# Side chains along a strand edge: a minibinder for a phosphotransferase component

An exposed β-strand offers backbone amides and carbonyls to any partner that can line up with them. Water satisfies those groups too, so a binder must replace it with well-aligned hydrogen bonds while accommodating the polar and nonpolar side chains nearby. Our target, a putative phosphotransferase system enzyme IICB component from Pseudomonadota, poses this problem to a 77-residue minibinder. Nothing here is measured; every structure and outcome is a computed prediction.

Target sequence: MTENIIGLHASLFDDDSGAPITHFVIAQYTIRTLNSPGSQAVLQGYVSQSAFQAGKRPLTSRVIDVPLVPPGGDVVQWLYELTPTVEGTDLYGSVPVTASV

Starting binder: HPSRADVTQVEIRRFAFKRSATARVSARDGVRAVLRNVTADEDGFRFRFEFELEDEDGNRAPVVLLYDARTGLPRFQ

Backbone model:
Amino acid sequence: MTENIIGLHASLFDDDSGAPITHFVIAQYTIRTLNSPGSQAVLQGYVSQSAFQAGKRPLTSRVIDVPLVPPGGDVVQWLYELTPTVEGTDLYGSVPVTASV
Amino acid sequence: HPSRADVTQVEIRRFAFKRSATARVSARDGVRAVLRNVTADEDGFRFRFEFELEDEDGNRAPVVLLYDARTGLPRFQ
């Protein structure tokens, strides 16, 4: 059985509307190698997983920087595993959401 | 002549929803890099970025960067 992380669950609220923002999905990432090595994830935040799956617009985004180069393999999975551990961000302590593939 | 040894930074950006990618290469002082061509496989996982390096004397050399989104590591050809 292979489980893929498809998002991160969080308990944030949109500052402008007060709406909940509970489901974050990696929309893009950047890898830098050689000088100034590191990685960056851009996650889009949705009201819910169902809203994302229905093609609704994200309410917000978060940029998560890590001072690490990917170890090889699926970068998106690696970033989902790391993002909950990045202290000082709104996604610290978020919970991976998985689906079977 | 310039060469890949002059490259000081590689940056890959992957757009997860579009299955596309872009790249930028930085080089030592006196050498500039310009992206000339990008090709991708049919499924949008393997990318070939063709850069041209040019030094201050006008000498030019190609540098090819390969990226496979499944292995996550860029490498020079």

The binder's first strand and the following loop pair with the target backbone from Ala27 to Asn35. A second binder segment, Tyr67 to Pro74, meets the same target strand and the target loop containing Gly72 and Gly73. Each candidate is built on the best design so far, and only predicted improvements carry forward.

## Candidate 1: F15N

Binder Phe15, in the first strand, rests against target Gln28. The F15N variant is predicted to bind the target better, so it is kept. Asn15 touches the same glutamine, and the contacts alone do not explain the gain.

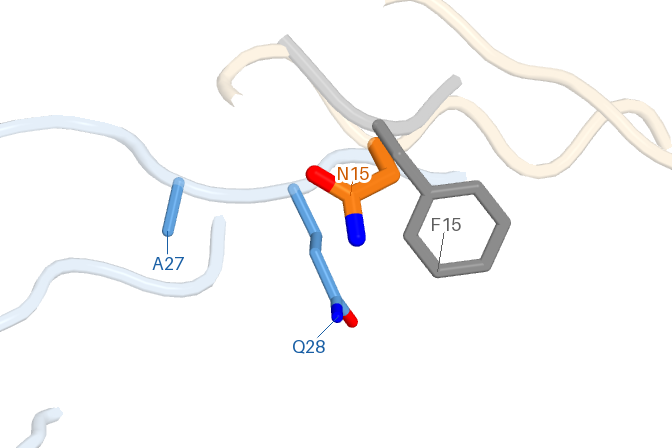
F15N beside target Ala27 and Gln28, with the old side chain gray, the new one orange and target residues blue. These views use one predicted model apiece and draw its polar contacts as dashes; the description keeps to bonds found in a majority of the models.

## Candidate 2: I12F

Binder Ile12 makes a backbone hydrogen bond from the first strand to target Ile31. The modelled complex bearing I12F is likely looser than with the best design so far, and Ile12 stays. Phe12 keeps the bond and reaches target Tyr29, while binder Arg13 gains a hydrogen bond to target Thr30. Losing a β-branched residue, which favors strand geometry, may outweigh these additions.

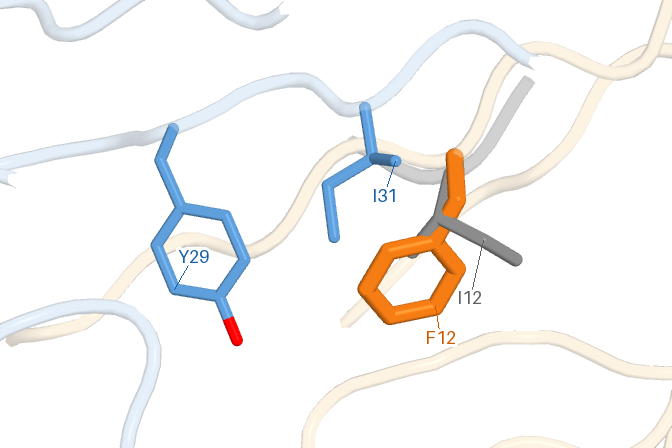
I12F with target Tyr29 and Ile31.

## Candidate 3: N15K

Binder Asn15 lies against target Gln28. The computed effect of N15K on binding is unfavorable, so it is dropped. Lys15 only grazes target Ala27 and Gln28, although other binder residues gain contacts. A long, flexible, charged side chain may settle less readily here.

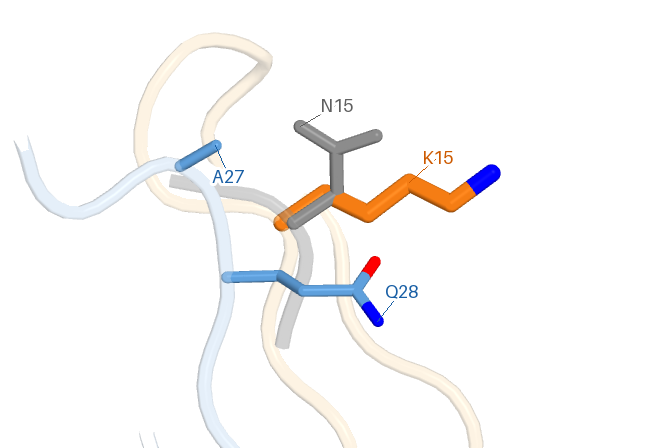
N15K with target Ala27 and Gln28.

## Candidate 4: R14Y

Binder Arg14, in the first strand, pairs with the backbone of target Tyr29 and leans against that residue. With R14Y, predicted binding improves over the best design so far, and the mutation carries forward.

Tyr14 preserves both interactions. Binder Phe17 now reaches target Gln44 and binder Ala69 bonds to the backbone of target Val75, while binder Asn15 eases away from target Gln28. An aromatic ring plausibly makes a better neighbor for target Tyr29 than a mobile arginine does.

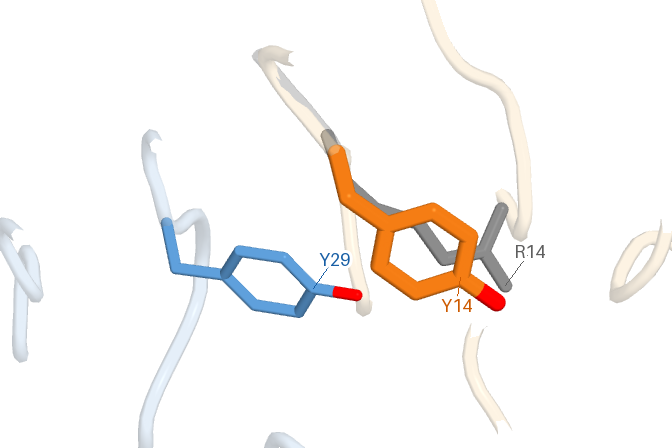
R14Y with target Tyr29.

## Candidate 5: R13K and N15Y

In the first strand, binder Arg13 brushes target Gln28, Tyr29 and Thr30, and binder Asn15 brushes target Ala27 and Gln28. The pair R13K and N15Y is worth a look, because it doesn't move predicted binding. Neither is kept. Lys13 remains peripheral, while Tyr15 settles against target Gln28. A ring at position 15 therefore seems tolerable, at least in this combination.

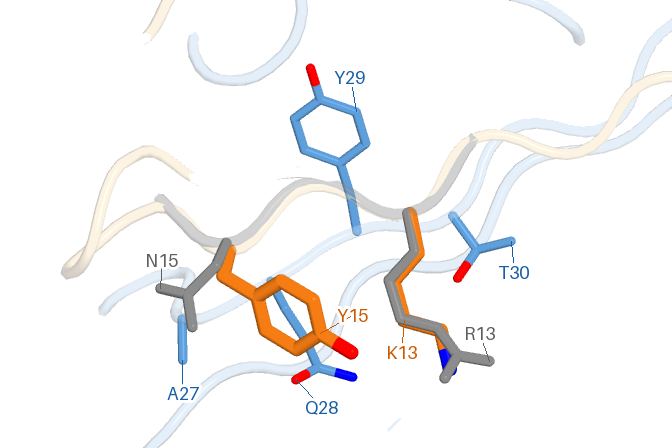
R13K and N15Y with target Ala27, Gln28, Tyr29 and Thr30.

## Candidate 6: T8I

Binder Thr8, early in the first strand, pairs with the backbone of target Asn35. T8I, placed in the best design so far, leaves predicted binding where it was and is set aside. Ile8 makes the same bond, which needs no side-chain hydroxyl.

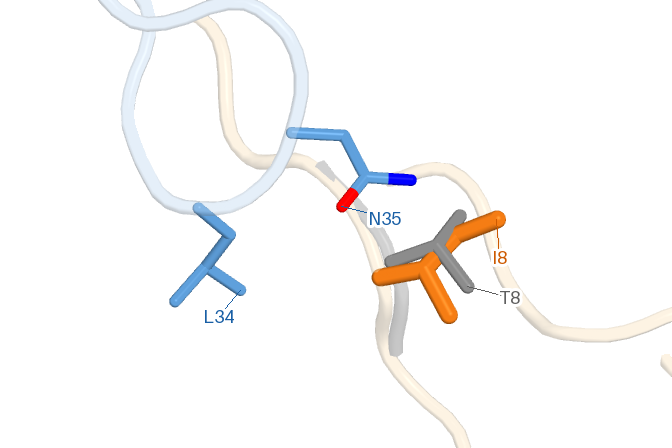
T8I with target Leu34 and Asn35.

## Candidate 7: A16L and Y67F

Binder Ala16, in the loop after the first strand, pairs with the backbone of target Ala27. Binder Tyr67, in the fifth strand, hydrogen-bonds to target Tyr29 and contacts both it and target Ile31. The variant with A16L and Y67F is predicted to bind better, and both are kept.

Leu16 retains the backbone bond and nestles among target Ile26, Ala27, Gln28, Tyr29 and Val76. Phe67 keeps only the packing against target Tyr29, which now hydrogen-bonds to the backbone of binder Ala69. The backbone bond to target Val75 passes from binder Ala69 to Arg70, and binder Phe17 loses its packing against target Val25 and Gln44. Burial of nonpolar surface by leucine is a plausible contribution, but neither mutation is tested alone, so we cannot assign the credit.

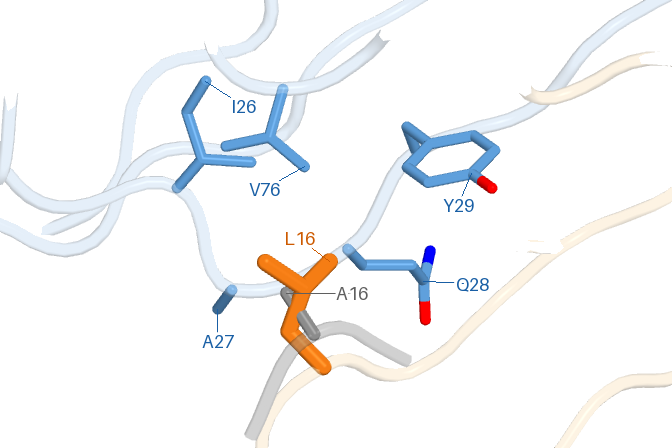
A16L with target Ile26, Ala27, Gln28, Tyr29 and Val76.

## Candidate 8: G72M

Binder Gly72, in the sixth strand, lightly touches target Tyr29, Ile31, Pro70 and Val75. With G72M, predicted binding deteriorates versus the best design so far, so glycine stays. Met72 merely skims target Gly73. Contacts rearrange elsewhere: some form, but binder Arg70 loses its bond to target Val75, and binder Leu16 and Pro74 pull away from target Ile26 and Thr33, respectively. There is probably too little room for a side chain.

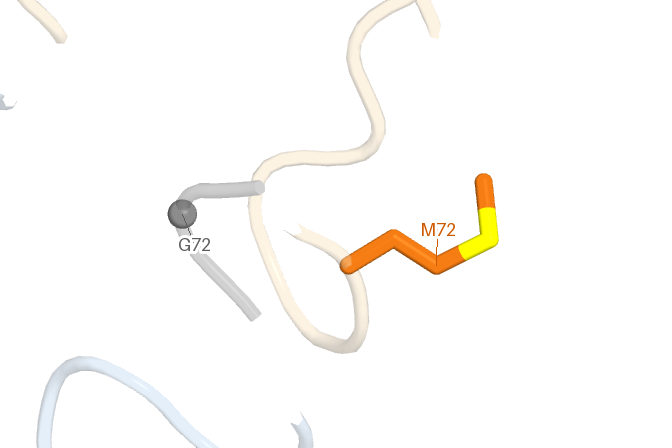
G72M, with the old binder laid onto the new pose and no target residue close enough to draw.

## Candidate 9: F17N

Binder Phe17, a loop residue, sits against target Ala27 and Phe52. The modelled complex bearing F17N is likely no tighter or looser than before, and Phe17 stays. Asn17 has only faint contact with target Ala27 and Gln44, suggesting that the aromatic packing contributes little overall.

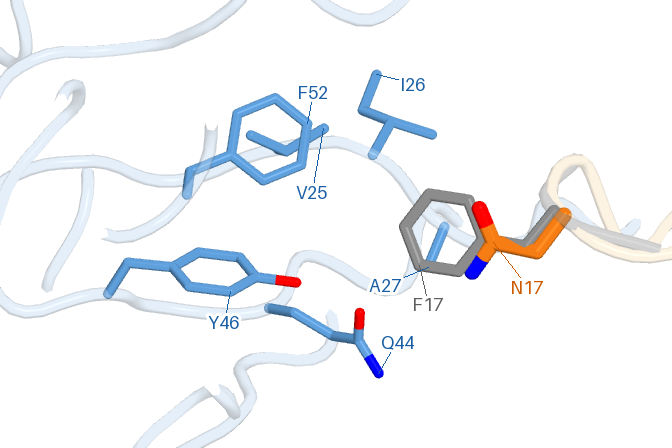
F17N with target residues including Ala27, Gln44 and Phe52.

## Candidate 10: Q9F

Binder Gln9, in the first strand, hydrogen-bonds to the backbone of target Asn35. The computed effect of Q9F on binding is neutral, and it is not kept. Phe9 gives up that bond and lies against target Arg32, perhaps an even trade.

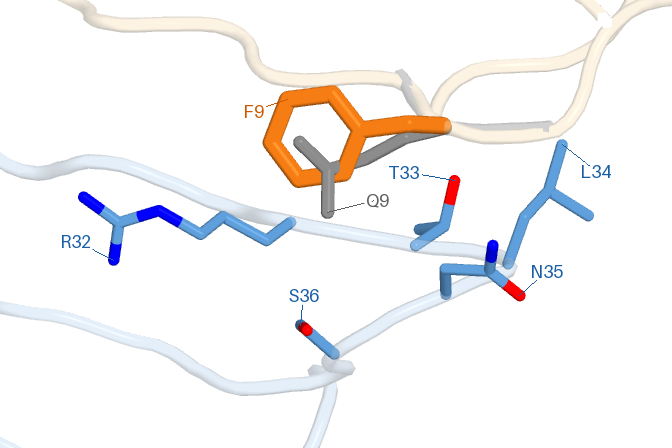
Q9F with target Arg32 through Ser36.

## Candidate 11: A69W and G72V

The backbone of binder loop residue Ala69 bonds to target Tyr29, and binder Gly72 grazes target Tyr29, Ile31, Pro70 and Val75. The pair A69W and G72V is worth a look, because it severely impairs predicted binding. Both are dropped. Trp69 keeps its bond, Val72 only brushes target Gly73, and binder Leu16 loses target Ile26. The resemblance to G72M suggests crowding at binder position 72, though tryptophan may add to the cost.

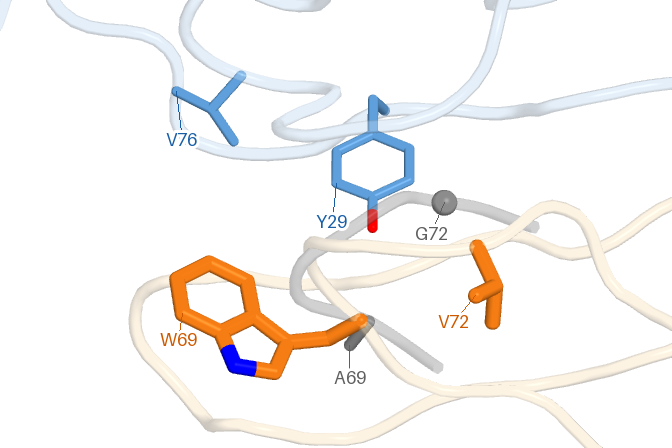
G72V and A69W with target Tyr29 and Val76, the old binder laid onto the new pose.

## Candidate 12: R70A and G72K

Binder loop residue Arg70 pairs with the backbone of target Val75, one of the residues that binder Gly72 lightly touches. R70A and G72K together shift predicted binding unfavorably and are discarded. Ala70 loses the bond, Lys72 finds no lasting partner, and binder Leu16 again loses target Ile26. Replacing glycine is the likely cause, although this pair does not isolate it.

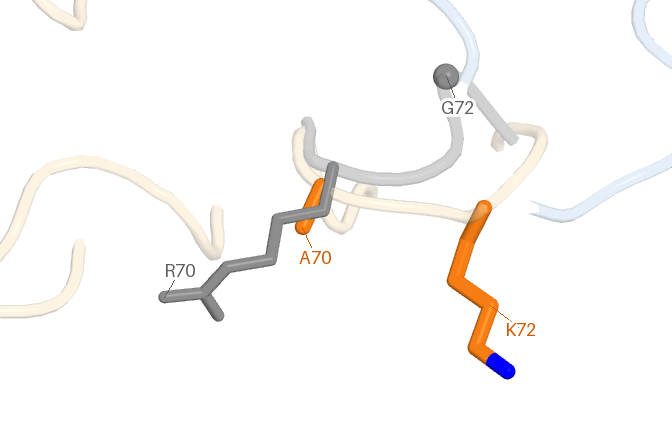
G72K and R70A, with the old binder laid onto the new pose and no target residue near enough to draw.

## Candidate 13: T71Y

Binder Thr71, in the same loop, rests on target Gly72. The T71Y variant is predicted to bind about as well, so Thr71 stays. Tyr71 rests on target Gly73 instead, apparently exchanging one modest contact for another.

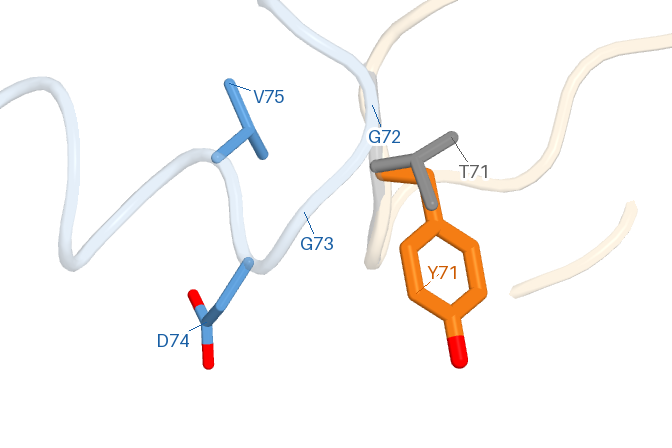
T71Y with target Gly72, Gly73, Asp74 and Val75.

## Candidate 14: R13T and R70Q

Binder Arg13 now contacts target Gln28 and hydrogen-bonds to target Thr30, while binder Arg70 pairs with target Val75. With R13T and R70Q, predicted binding holds steady, and neither is kept. Thr13 and Gln70 reproduce these interactions, suggesting that neither positive charge is needed.

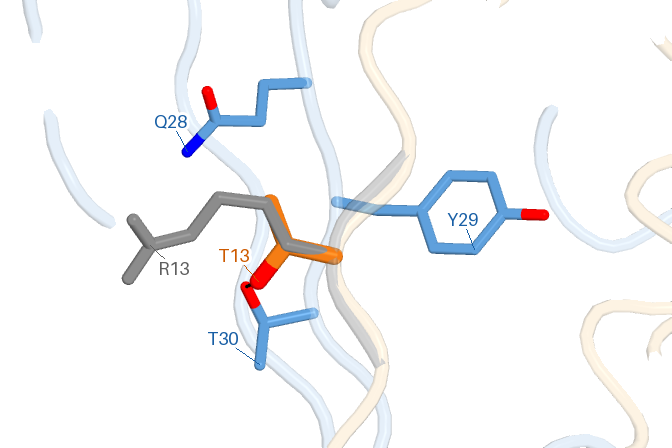
R13T with target Gln28, Tyr29 and Thr30.

## Candidate 15: L73W

Binder Leu73, in the sixth strand, touches target Pro70. L73W is worth a look, because it leaves predicted binding unmoved. It is not kept. Trp73 spreads across target Pro70, Pro71 and Gly72 and hydrogen-bonds to the Pro70 backbone. The contacts do not explain why this brings no gain.

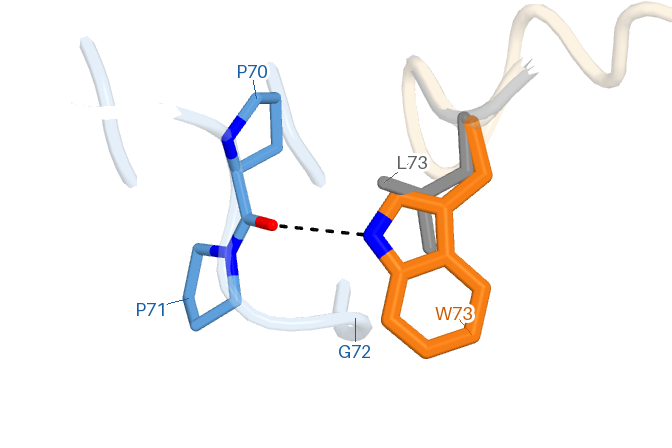
L73W with target Pro70, Pro71 and Gly72.

## Candidate 16: F17D

We return to binder Phe17, against target Ala27 and Phe52. F17D, placed in the best design so far, leaves expected binding where it was and is set aside. Asp17 scarcely reaches target Ala27. As with asparagine, the ring appears dispensable.

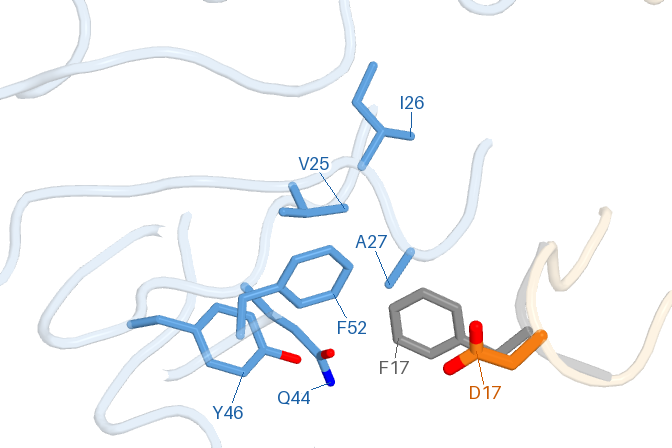
F17D with target residues including Ala27, Gln44 and Phe52.

## Candidate 17: I12T and A69F

Binder Ile12 and Ala69 bond through their backbones to target Ile31 and Tyr29, respectively. The modelled complex bearing I12T and A69F is likely as tight as before, and neither is kept. Both bonds persist, though binder Pro74 loses target Thr33. Threonine is β-branched like isoleucine, which may explain why it is tolerated at position 12 where phenylalanine is not.

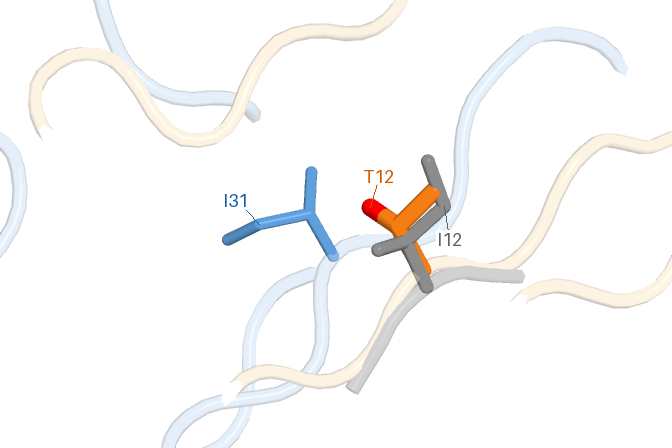
I12T with target Ile31.

## Candidate 18: R13P

Binder Arg13 lies against target Gln28 and hydrogen-bonds to target Thr30. The computed effect of R13P on binding is neutral, so Arg13 stays. Pro13 simply rests on target Thr30, while binder Val7 and Leu73 gain contacts with target Leu34 and Gly72, respectively. Proline often disrupts strands, but may be tolerated because its neighbors supply the backbone bonds to the target.

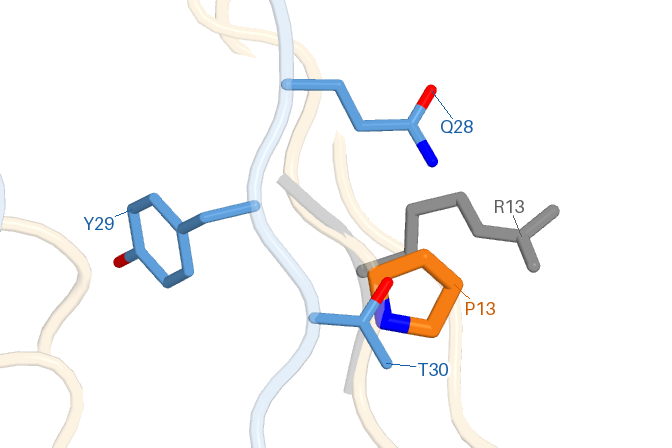
R13P with target Gln28, Tyr29 and Thr30.

## What the target wants from a binder

The best design overall is candidate 7, carrying R14Y, F15N, A16L and Y67F. It is predicted to bind far better than the start, and its interface is modelled with confidence.

Final binder: HPSRADVTQVEIRYNLFKRSATARVSARDGVRAVLRNVTADEDGFRFRFEFELEDEDGNRAPVVLLFDARTGLPRFQ

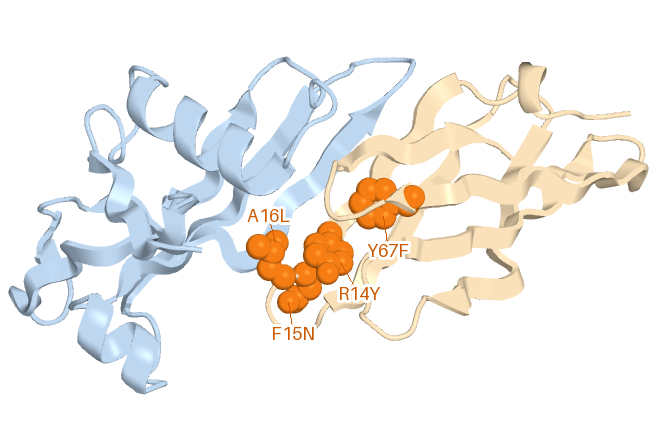
The final complex, with the target pale blue, the binder pale orange and side chains that differ from the start as orange spheres.

The predictions favor a backbone ladder joining binder positions 8, 10, 12, 14 and 16 to target Asn35, Thr33, Ile31, Tyr29 and Ala27. Around target Tyr29 they favor aromatic and nonpolar binder side chains: Tyr14, plus Leu16 and Phe67 as a pair. A β-branched residue seems to suit binder position 12, and asparagine suits position 15. Binder positions 8, 9, 13, 17, 71 and 73 accept the substitutions tried without predicted gain.

The predictions argue against phenylalanine at binder position 12, and against lysine or a return to phenylalanine at 15. Most consistently, they favor keeping binder Gly72, since every candidate with a side chain there is predicted to bind worse.